Q: What is the target?

A: It is a DUF3850 domain-containing protein from the bacterial candidate phyla, and the sequence may cover just one domain.

Q: And the site?

A: It spans strands, a helix and nearby loops, with aromatic, aliphatic and charged side chains. All structures and binding effects here are computed estimates that no experiment has checked.

Q: The target sequence is: MGHLILLRTMRCYYFEALFDGTKTFDLRLANFDCKVGDIIVFKEWDPIKHDYTGRMLEKQITYVLRSKIDEMFWTKEEIEKYGIQILSLK

The starting design, a 64-residue minibinder, is: QSLYEQALEKMKKAKKKSKSPKEEMQELINIYQKTMKIVKDSPEKQKKVIKAFSEILDEIAKNQ

How does it sit on the target?

A: It has no reliably predicted binding mode. It is the first incumbent, meaning the best design so far, which each round modifies and is compared against.

Q: What happens with K47E and A61S, both in the binder's third helix?

A: The pair is predicted to be deleterious. One replacement reverses a charge and the other adds a hydroxyl, but with no reliable placement before or after, contacts cannot explain the result.

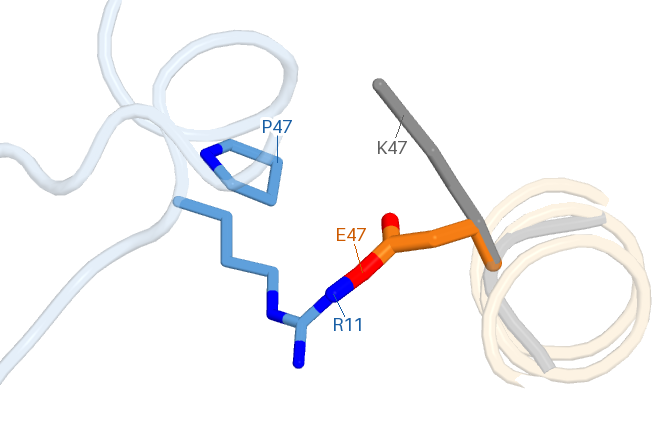
K47E with the target's Arg11 and Pro47, the old binder overlaid on the new pose; close-ups show the old side chain in gray, the new in orange and target residues in blue. Throughout, dashed lines are the polar contacts of just the one model drawn; a bond that most other predictions lack is treated as absent in the text.

Q: And K51E, along the same helix?

A: This charge reversal is also predicted to be deleterious. The binder's position stays uncertain with either lysine or glutamate, so the cause is unclear.

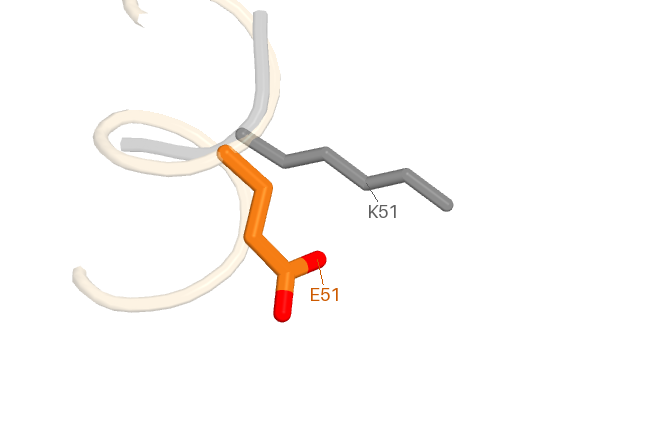
K51E, with the old binder overlaid on the new pose and no target residue near enough to draw.

Q: What does K37A do in the second helix?

A: It is predicted to be neutral. Lys37 has no dependable contacts to compare, and the much shorter alanine only grazes the target's Met72. The starting design remains the incumbent.

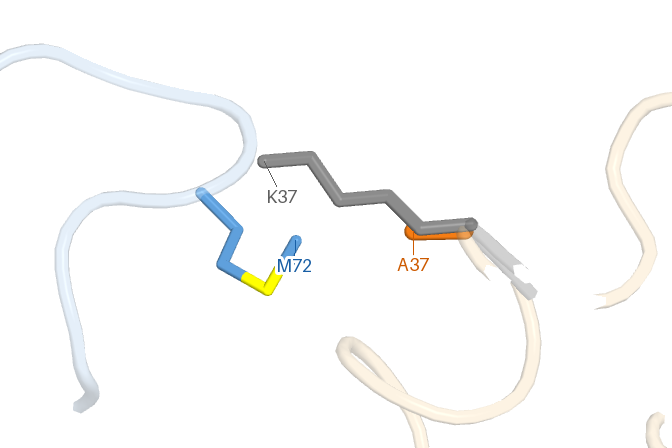
K37A beside the target's Met72.

Q: How about Q33W, a turn earlier?

A: The replacement is predicted to be deleterious. Tryptophan offers a broad ring for burial, yet the binder still finds no settled position, and no contact accounts for the decline.

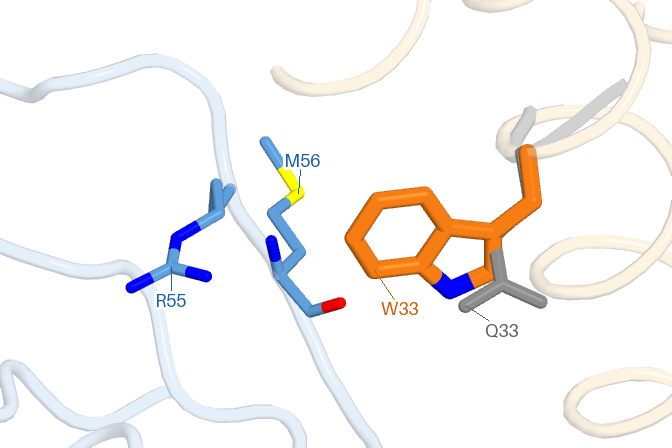
Q33W with the target's Arg55 and Met56, the old binder overlaid on the new pose.

Q: What comes of Q46G, in the third helix?

A: It is predicted to be beneficial, and the variant becomes the incumbent. The binder now has a credible placement, with Gly46 brushing the target's Tyr13. So light a touch explains little, especially as glycine usually destabilizes helices. Removing the glutamine may make it easier for this end of the helix to approach the target.

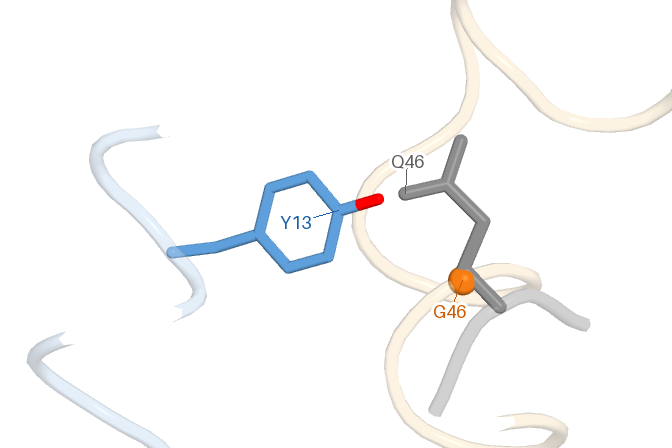
Q46G beside the target's Tyr13.

Q: With Gly46 in place, what about I29Y in the second helix?

A: I29Y is predicted to be deleterious. The binder's Ile29 rests against the target's Ile69 and Ile86. Tyrosine keeps those contacts and reaches Leu27 too, so touching more is not enough. This aliphatic patch probably suits a compact branched chain better than a flat ring with a polar tip.

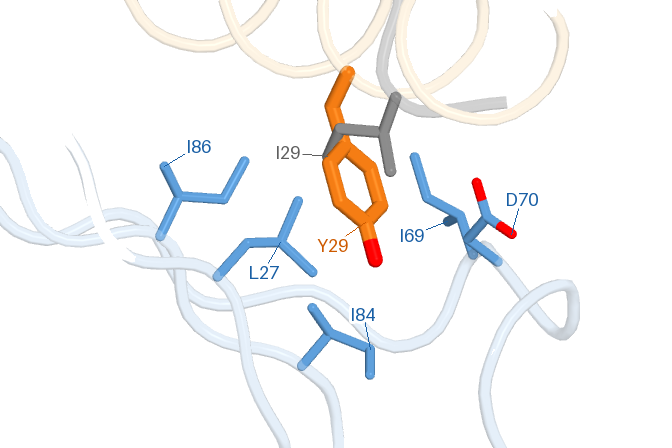
I29Y among the target's Leu27, Ile69, Asp70, Ile84 and Ile86.

Q: And Q26E, in the same helix?

A: This one is predicted to be strongly beneficial and is carried forward. The binder's Gln26 hydrogen-bonds to the target's Ser67 and the backbone of Lys68. Glutamate keeps the Ser67 bond, gives up the other, and lies against Ser67 and Ile69. Its charged carboxylate may be a better acceptor for the serine hydroxyl.

The wider interface shifts too. The binder's Lys22 and Met25 meet the target's Leu65 and Tyr63, respectively, and Lys40 gains a backbone hydrogen bond to the target's Tyr13. The binder's Gln33 and Ile50 lose their packing against Phe73 and Phe25, respectively. The gain may partly reflect this reseating.

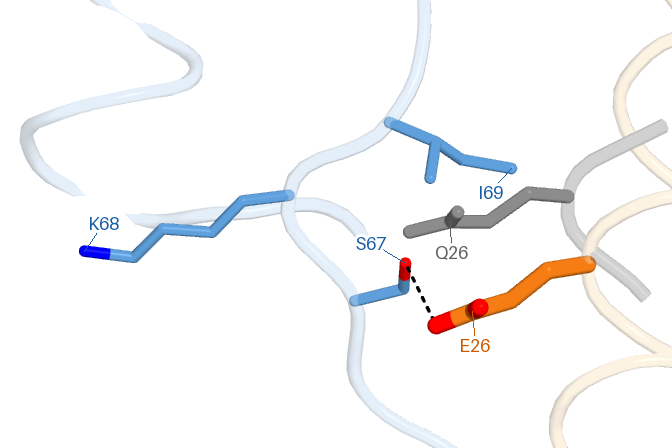
Q26E with the target's Ser67, Lys68 and Ile69.

Q: The following round combines Y32W and K40I in the second helix. How does it fare?

A: Together they are predicted to be strongly deleterious. In the incumbent, Tyr32 lies against the target's Phe25 and Leu27, and Lys40 has its backbone bond to Tyr13. The variant cannot be placed reliably. A larger ring could crowd the patch, or a beta-branched residue could disturb the helix end, but the two effects cannot be separated.

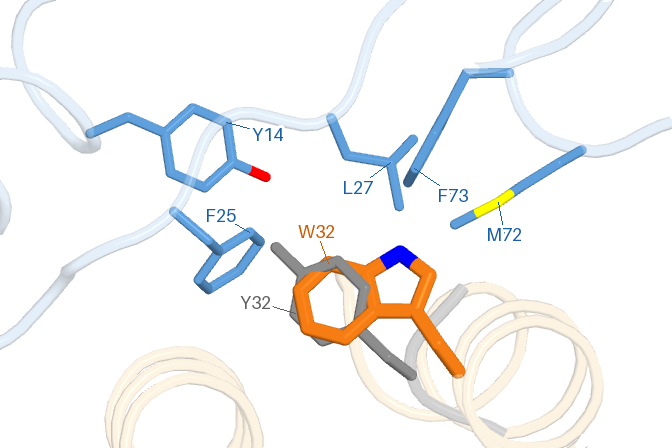
Y32W with the target's Tyr14, Phe25, Leu27, Met72 and Phe73.

Q: What about D41E, in the loop after that helix?

A: It is predicted to be strongly deleterious, although it adds just one methylene. Asp41 has no persistent target contact, so contacts do not explain why the binding mode becomes uncertain. Aspartate often stabilizes turns by bonding to the nearby backbone, a job glutamate may do less well here.

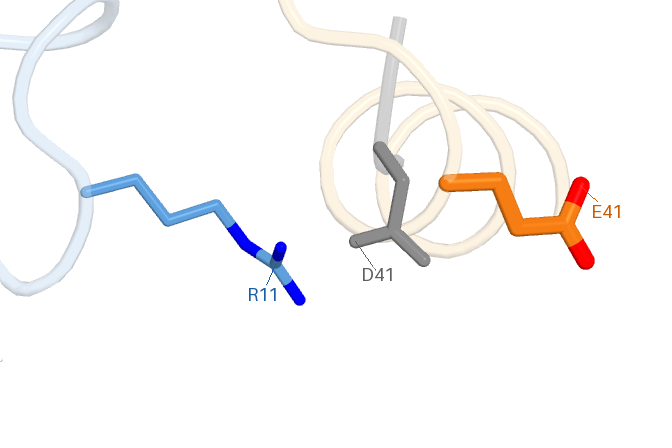
D41E near the target's Arg11, with the variant overlaid on the earlier design's pose.

Q: And I50N, in the third helix?

A: The change is predicted to be deleterious. The binder's Ile50 nestles against the target's Tyr13, Tyr14 and Lys23, whereas asparagine retains only Lys23. The binder's Met36 also leaves Tyr13. New hydrogen bonds, from the binder's Gln33 to Glu71 and Ser54 to Thr24, apparently fail to repay the lost hydrophobic cover over the tyrosines.

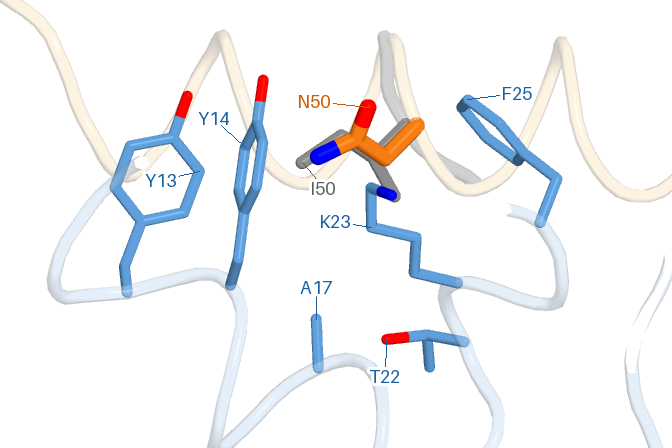
I50N among the target's Tyr13, Tyr14, Ala17, Thr22, Lys23 and Phe25.

Q: How does F53Y do, a turn further on?

A: It is predicted to be strongly deleterious. The binder's Phe53 sits against the target's Phe25 and Ile86, and with tyrosine no dependable binding mode remains. The only addition is a hydroxyl, which presumably lacks room or a hydrogen-bond partner in these oily surroundings.

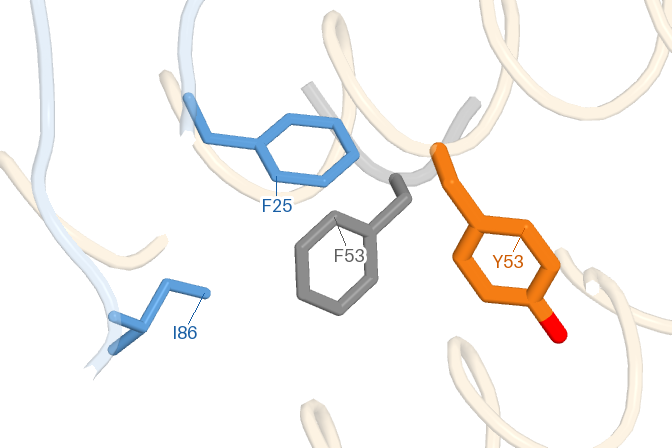
F53Y with the target's Phe25 and Ile86, the variant overlaid on the earlier design's pose.

Q: Back at position 46, what does G46I do?

A: Isoleucine there is predicted to be strongly deleterious. Glycine's light touch on the target's Tyr13 gives way to an uncertain placement of the whole binder. A bulky nonpolar side chain that branches close to the backbone may be hard to accommodate beside that ring.

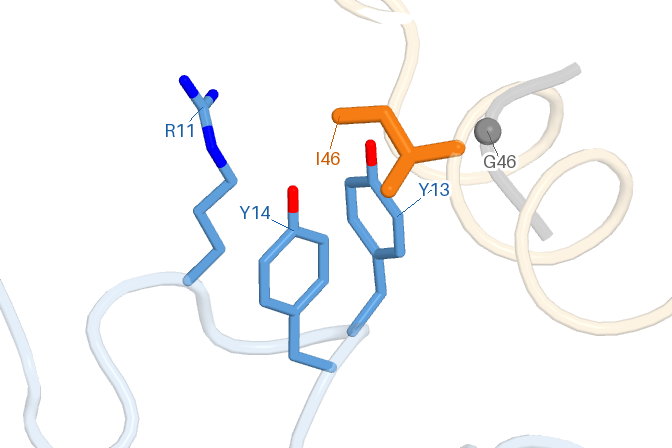
G46I with the target's Arg11, Tyr13 and Tyr14, the variant overlaid on the earlier design's pose.

Q: And P43D, at the start of the third helix?

A: That replacement is predicted to be strongly deleterious. The binder's Pro43 leans on the target's Tyr13, while the aspartate variant has no trustworthy placement. Proline pairs well with aromatic rings and stiffens the start of a helix, and either property could be what is missed.

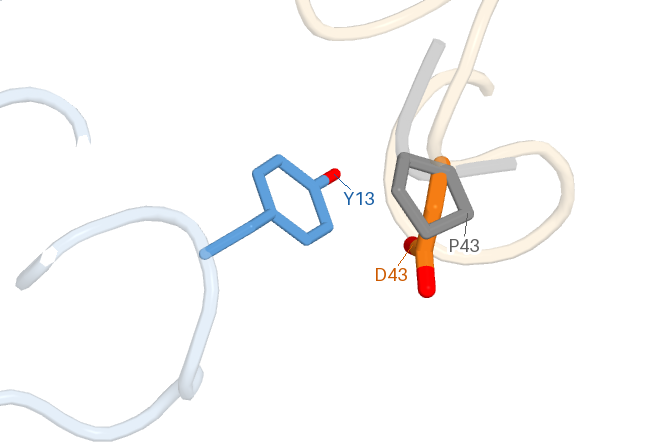
P43D beside the target's Tyr13, with the variant overlaid on the earlier design's pose.

Q: What if the second helix takes N30Y and Q33Y together?

A: The combination is predicted to be neutral, so the incumbent stays. Position 30 only skims the target's loop around Ile69 with either residue. Gln33 lightly touches the target's Leu27, Asp70 and Met72, whereas Tyr33 settles against Glu71, Met72 and Phe73 and hydrogen-bonds to the Met72 backbone.

The binder's Ile29 and Tyr32 also gain contact with that loop, and its Ser54 bonds to Thr24. However, its Met36 and Lys40 both lose their hold on the target's Tyr13. Gains in one region seem to be offset in another.

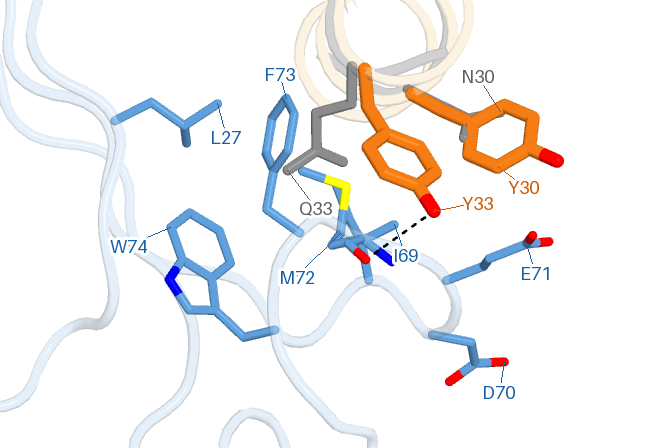
Q33Y and N30Y with the target's Leu27 and its loop from Ile69 to Trp74.

Q: How about M25G with K34Y, in the same helix?

A: This pair is predicted to be strongly deleterious. The binder's Met25 covers the target's Tyr63 and Leu65, but glycine only brushes Leu65, Ser67 and Ile86. Lys34 grazes the target's Met72, and Tyr34 finds no lasting partner.

The binder's Lys22 leaves Leu65 and its Glu26 leaves Ser67, despite new packing elsewhere against the target's Met72 and Phe73. Losing the methionine plausibly loosens this end of the helix, though neither replacement is tested alone.

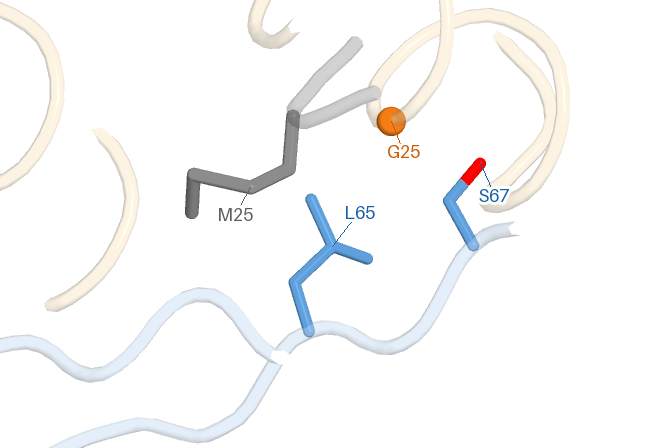
M25G with the target's Leu65 and Ser67, the old binder overlaid on the new pose.

Q: What is the effect of M36L, further along that helix?

A: Though chemically conservative, it is predicted to be strongly deleterious. The binder's Met36 fits against the target's Tyr13 and Tyr14, and with leucine the binding mode is no longer clear. A flexible, unbranched chain with a polarizable sulfur may follow these rings in a way that forked leucine cannot.

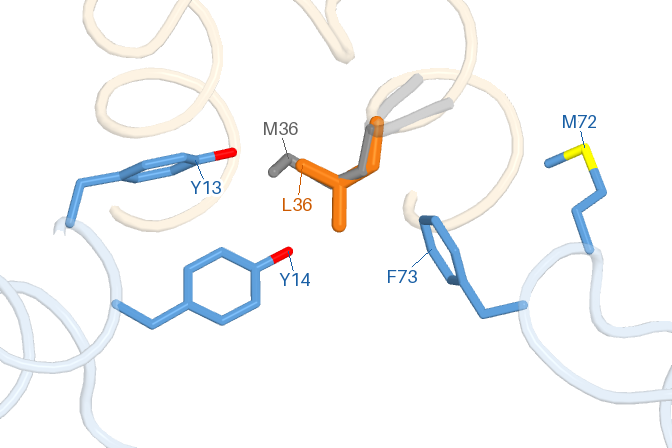
M36L among the target's Tyr13, Tyr14, Met72 and Phe73.

Q: And G46E?

A: Glutamate is predicted to be neutral, so Gly46 stays. Where glycine just touches the target's Tyr13, Glu46 packs against it, hydrogen-bonds to it and forms a salt bridge with Arg11. The binder's Ile50 regains Phe25, but its Met36 loses both tyrosines and its Lys40 loses the backbone bond.

So a side chain can fit at position 46. Glutamate may offset its bulk with a charge pairing unavailable to isoleucine or to the original glutamine, which is tested only in earlier backgrounds.

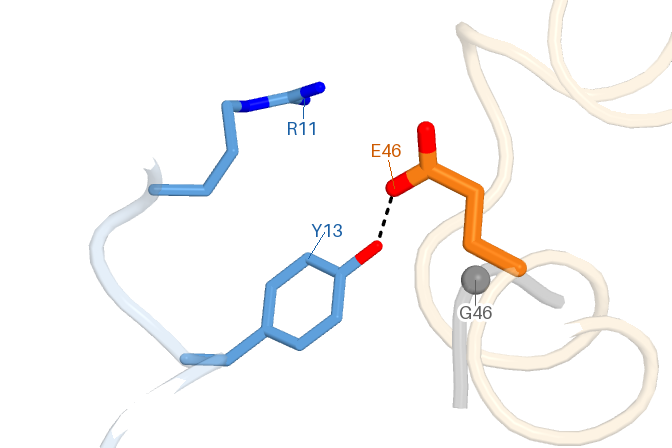
G46E with the target's Arg11 and Tyr13.

Q: What do K47R and L57M do in the third helix?

A: Jointly they are predicted to be neutral and are not kept. Arginine rests on the target's Tyr13 just as Lys47 does. The binder's Leu57 contacts the target's Phe25 and Ile86, while methionine keeps Ile86 and trades Phe25 for Tyr63 and Ser88. The binder's Gln33 gains Phe73, its Met25 loses Tyr63, and the Lys40 backbone bond goes. Contacts appear to be redistributed with no net gain.

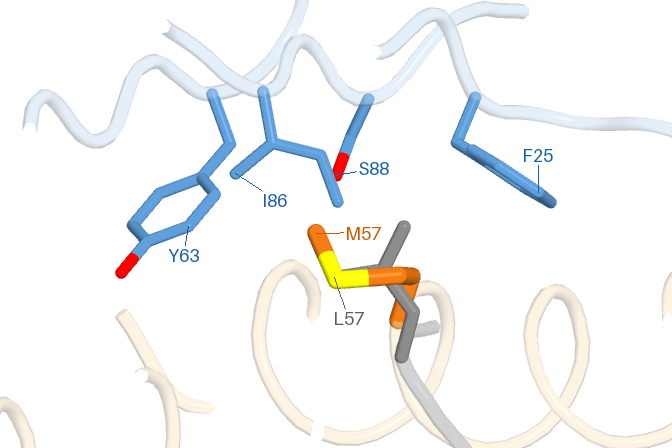
L57M with the target's Phe25, Tyr63, Ile86 and Ser88.

Q: And K40E in the second helix with L57V in the third?

A: The pairing is predicted to be beneficial and gives a new incumbent. Glu40 keeps Lys40's backbone hydrogen bond to the target's Tyr13, and adds a backbone bond, packing and a salt bridge with Arg11. Val57 keeps Leu57's contact with the target's Ile86 but no longer reaches Phe25. The binder's Met25 gains Ile86, and its Gln33 gains Phe73.

An acid beside an arginine is an appealing explanation, but the smaller valine may also help the helices settle, so neither can take sole credit.

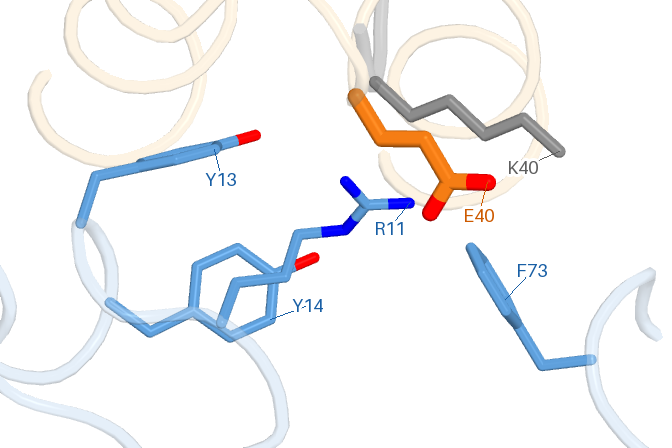
K40E with the target's Arg11, Tyr13, Tyr14 and Phe73.

Q: Which design comes out best overall?

A: The one carrying Q26E, K40E, Q46G and L57V. It is predicted to be far better than the start, with a confidently modelled interface. Its sequence is: QSLYEQALEKMKKAKKKSKSPKEEMEELINIYQKTMKIVEDSPEKGKKVIKAFSEIVDEIAKNQ

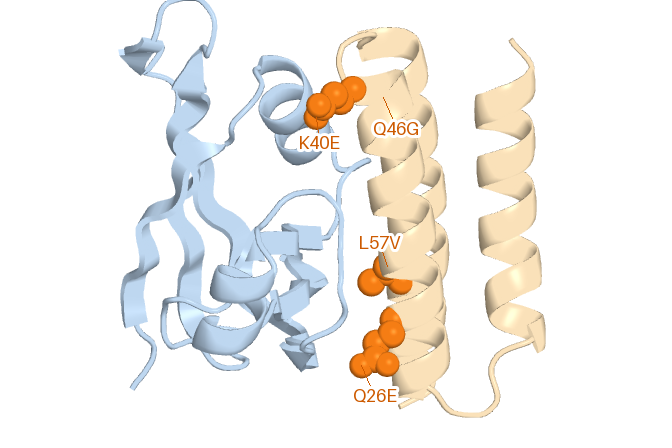
The whole final complex, with the target in pale blue, the binder in pale orange and side chains that differ from the start as orange spheres.

Q: What does this target want from a binder?

A: The predictions favor two helices laid over a hydrophobic center, with well-matched side chains. The binder's Ile29, Tyr32 and Phe53 cover the patch around the target's Phe25, Leu27 and Ile86, flanked by Met25 and Val57. Position 29 favors isoleucine over tyrosine, and position 53 a ring with no hydroxyl. The target's Tyr13 and Tyr14 favor nonpolar cover from the binder's flexible Met36, rigid Pro43 and branched Ile50, with glycine or glutamate at 46.

At the edges, the predictions favor acids: the binder's Glu26 for the target's Ser67, and its Glu40 and Asp41 for Arg11, which both form salt bridges there in the final model. The support for Glu40 and Val57 applies only to the pair.

They disfavor polar replacements at binder positions 43, 50 and 53, isoleucine at 46, and even the mild-looking M36L and D41E. Extra contacts bring no predicted gain when they come at the cost of the existing hold on the target's tyrosines.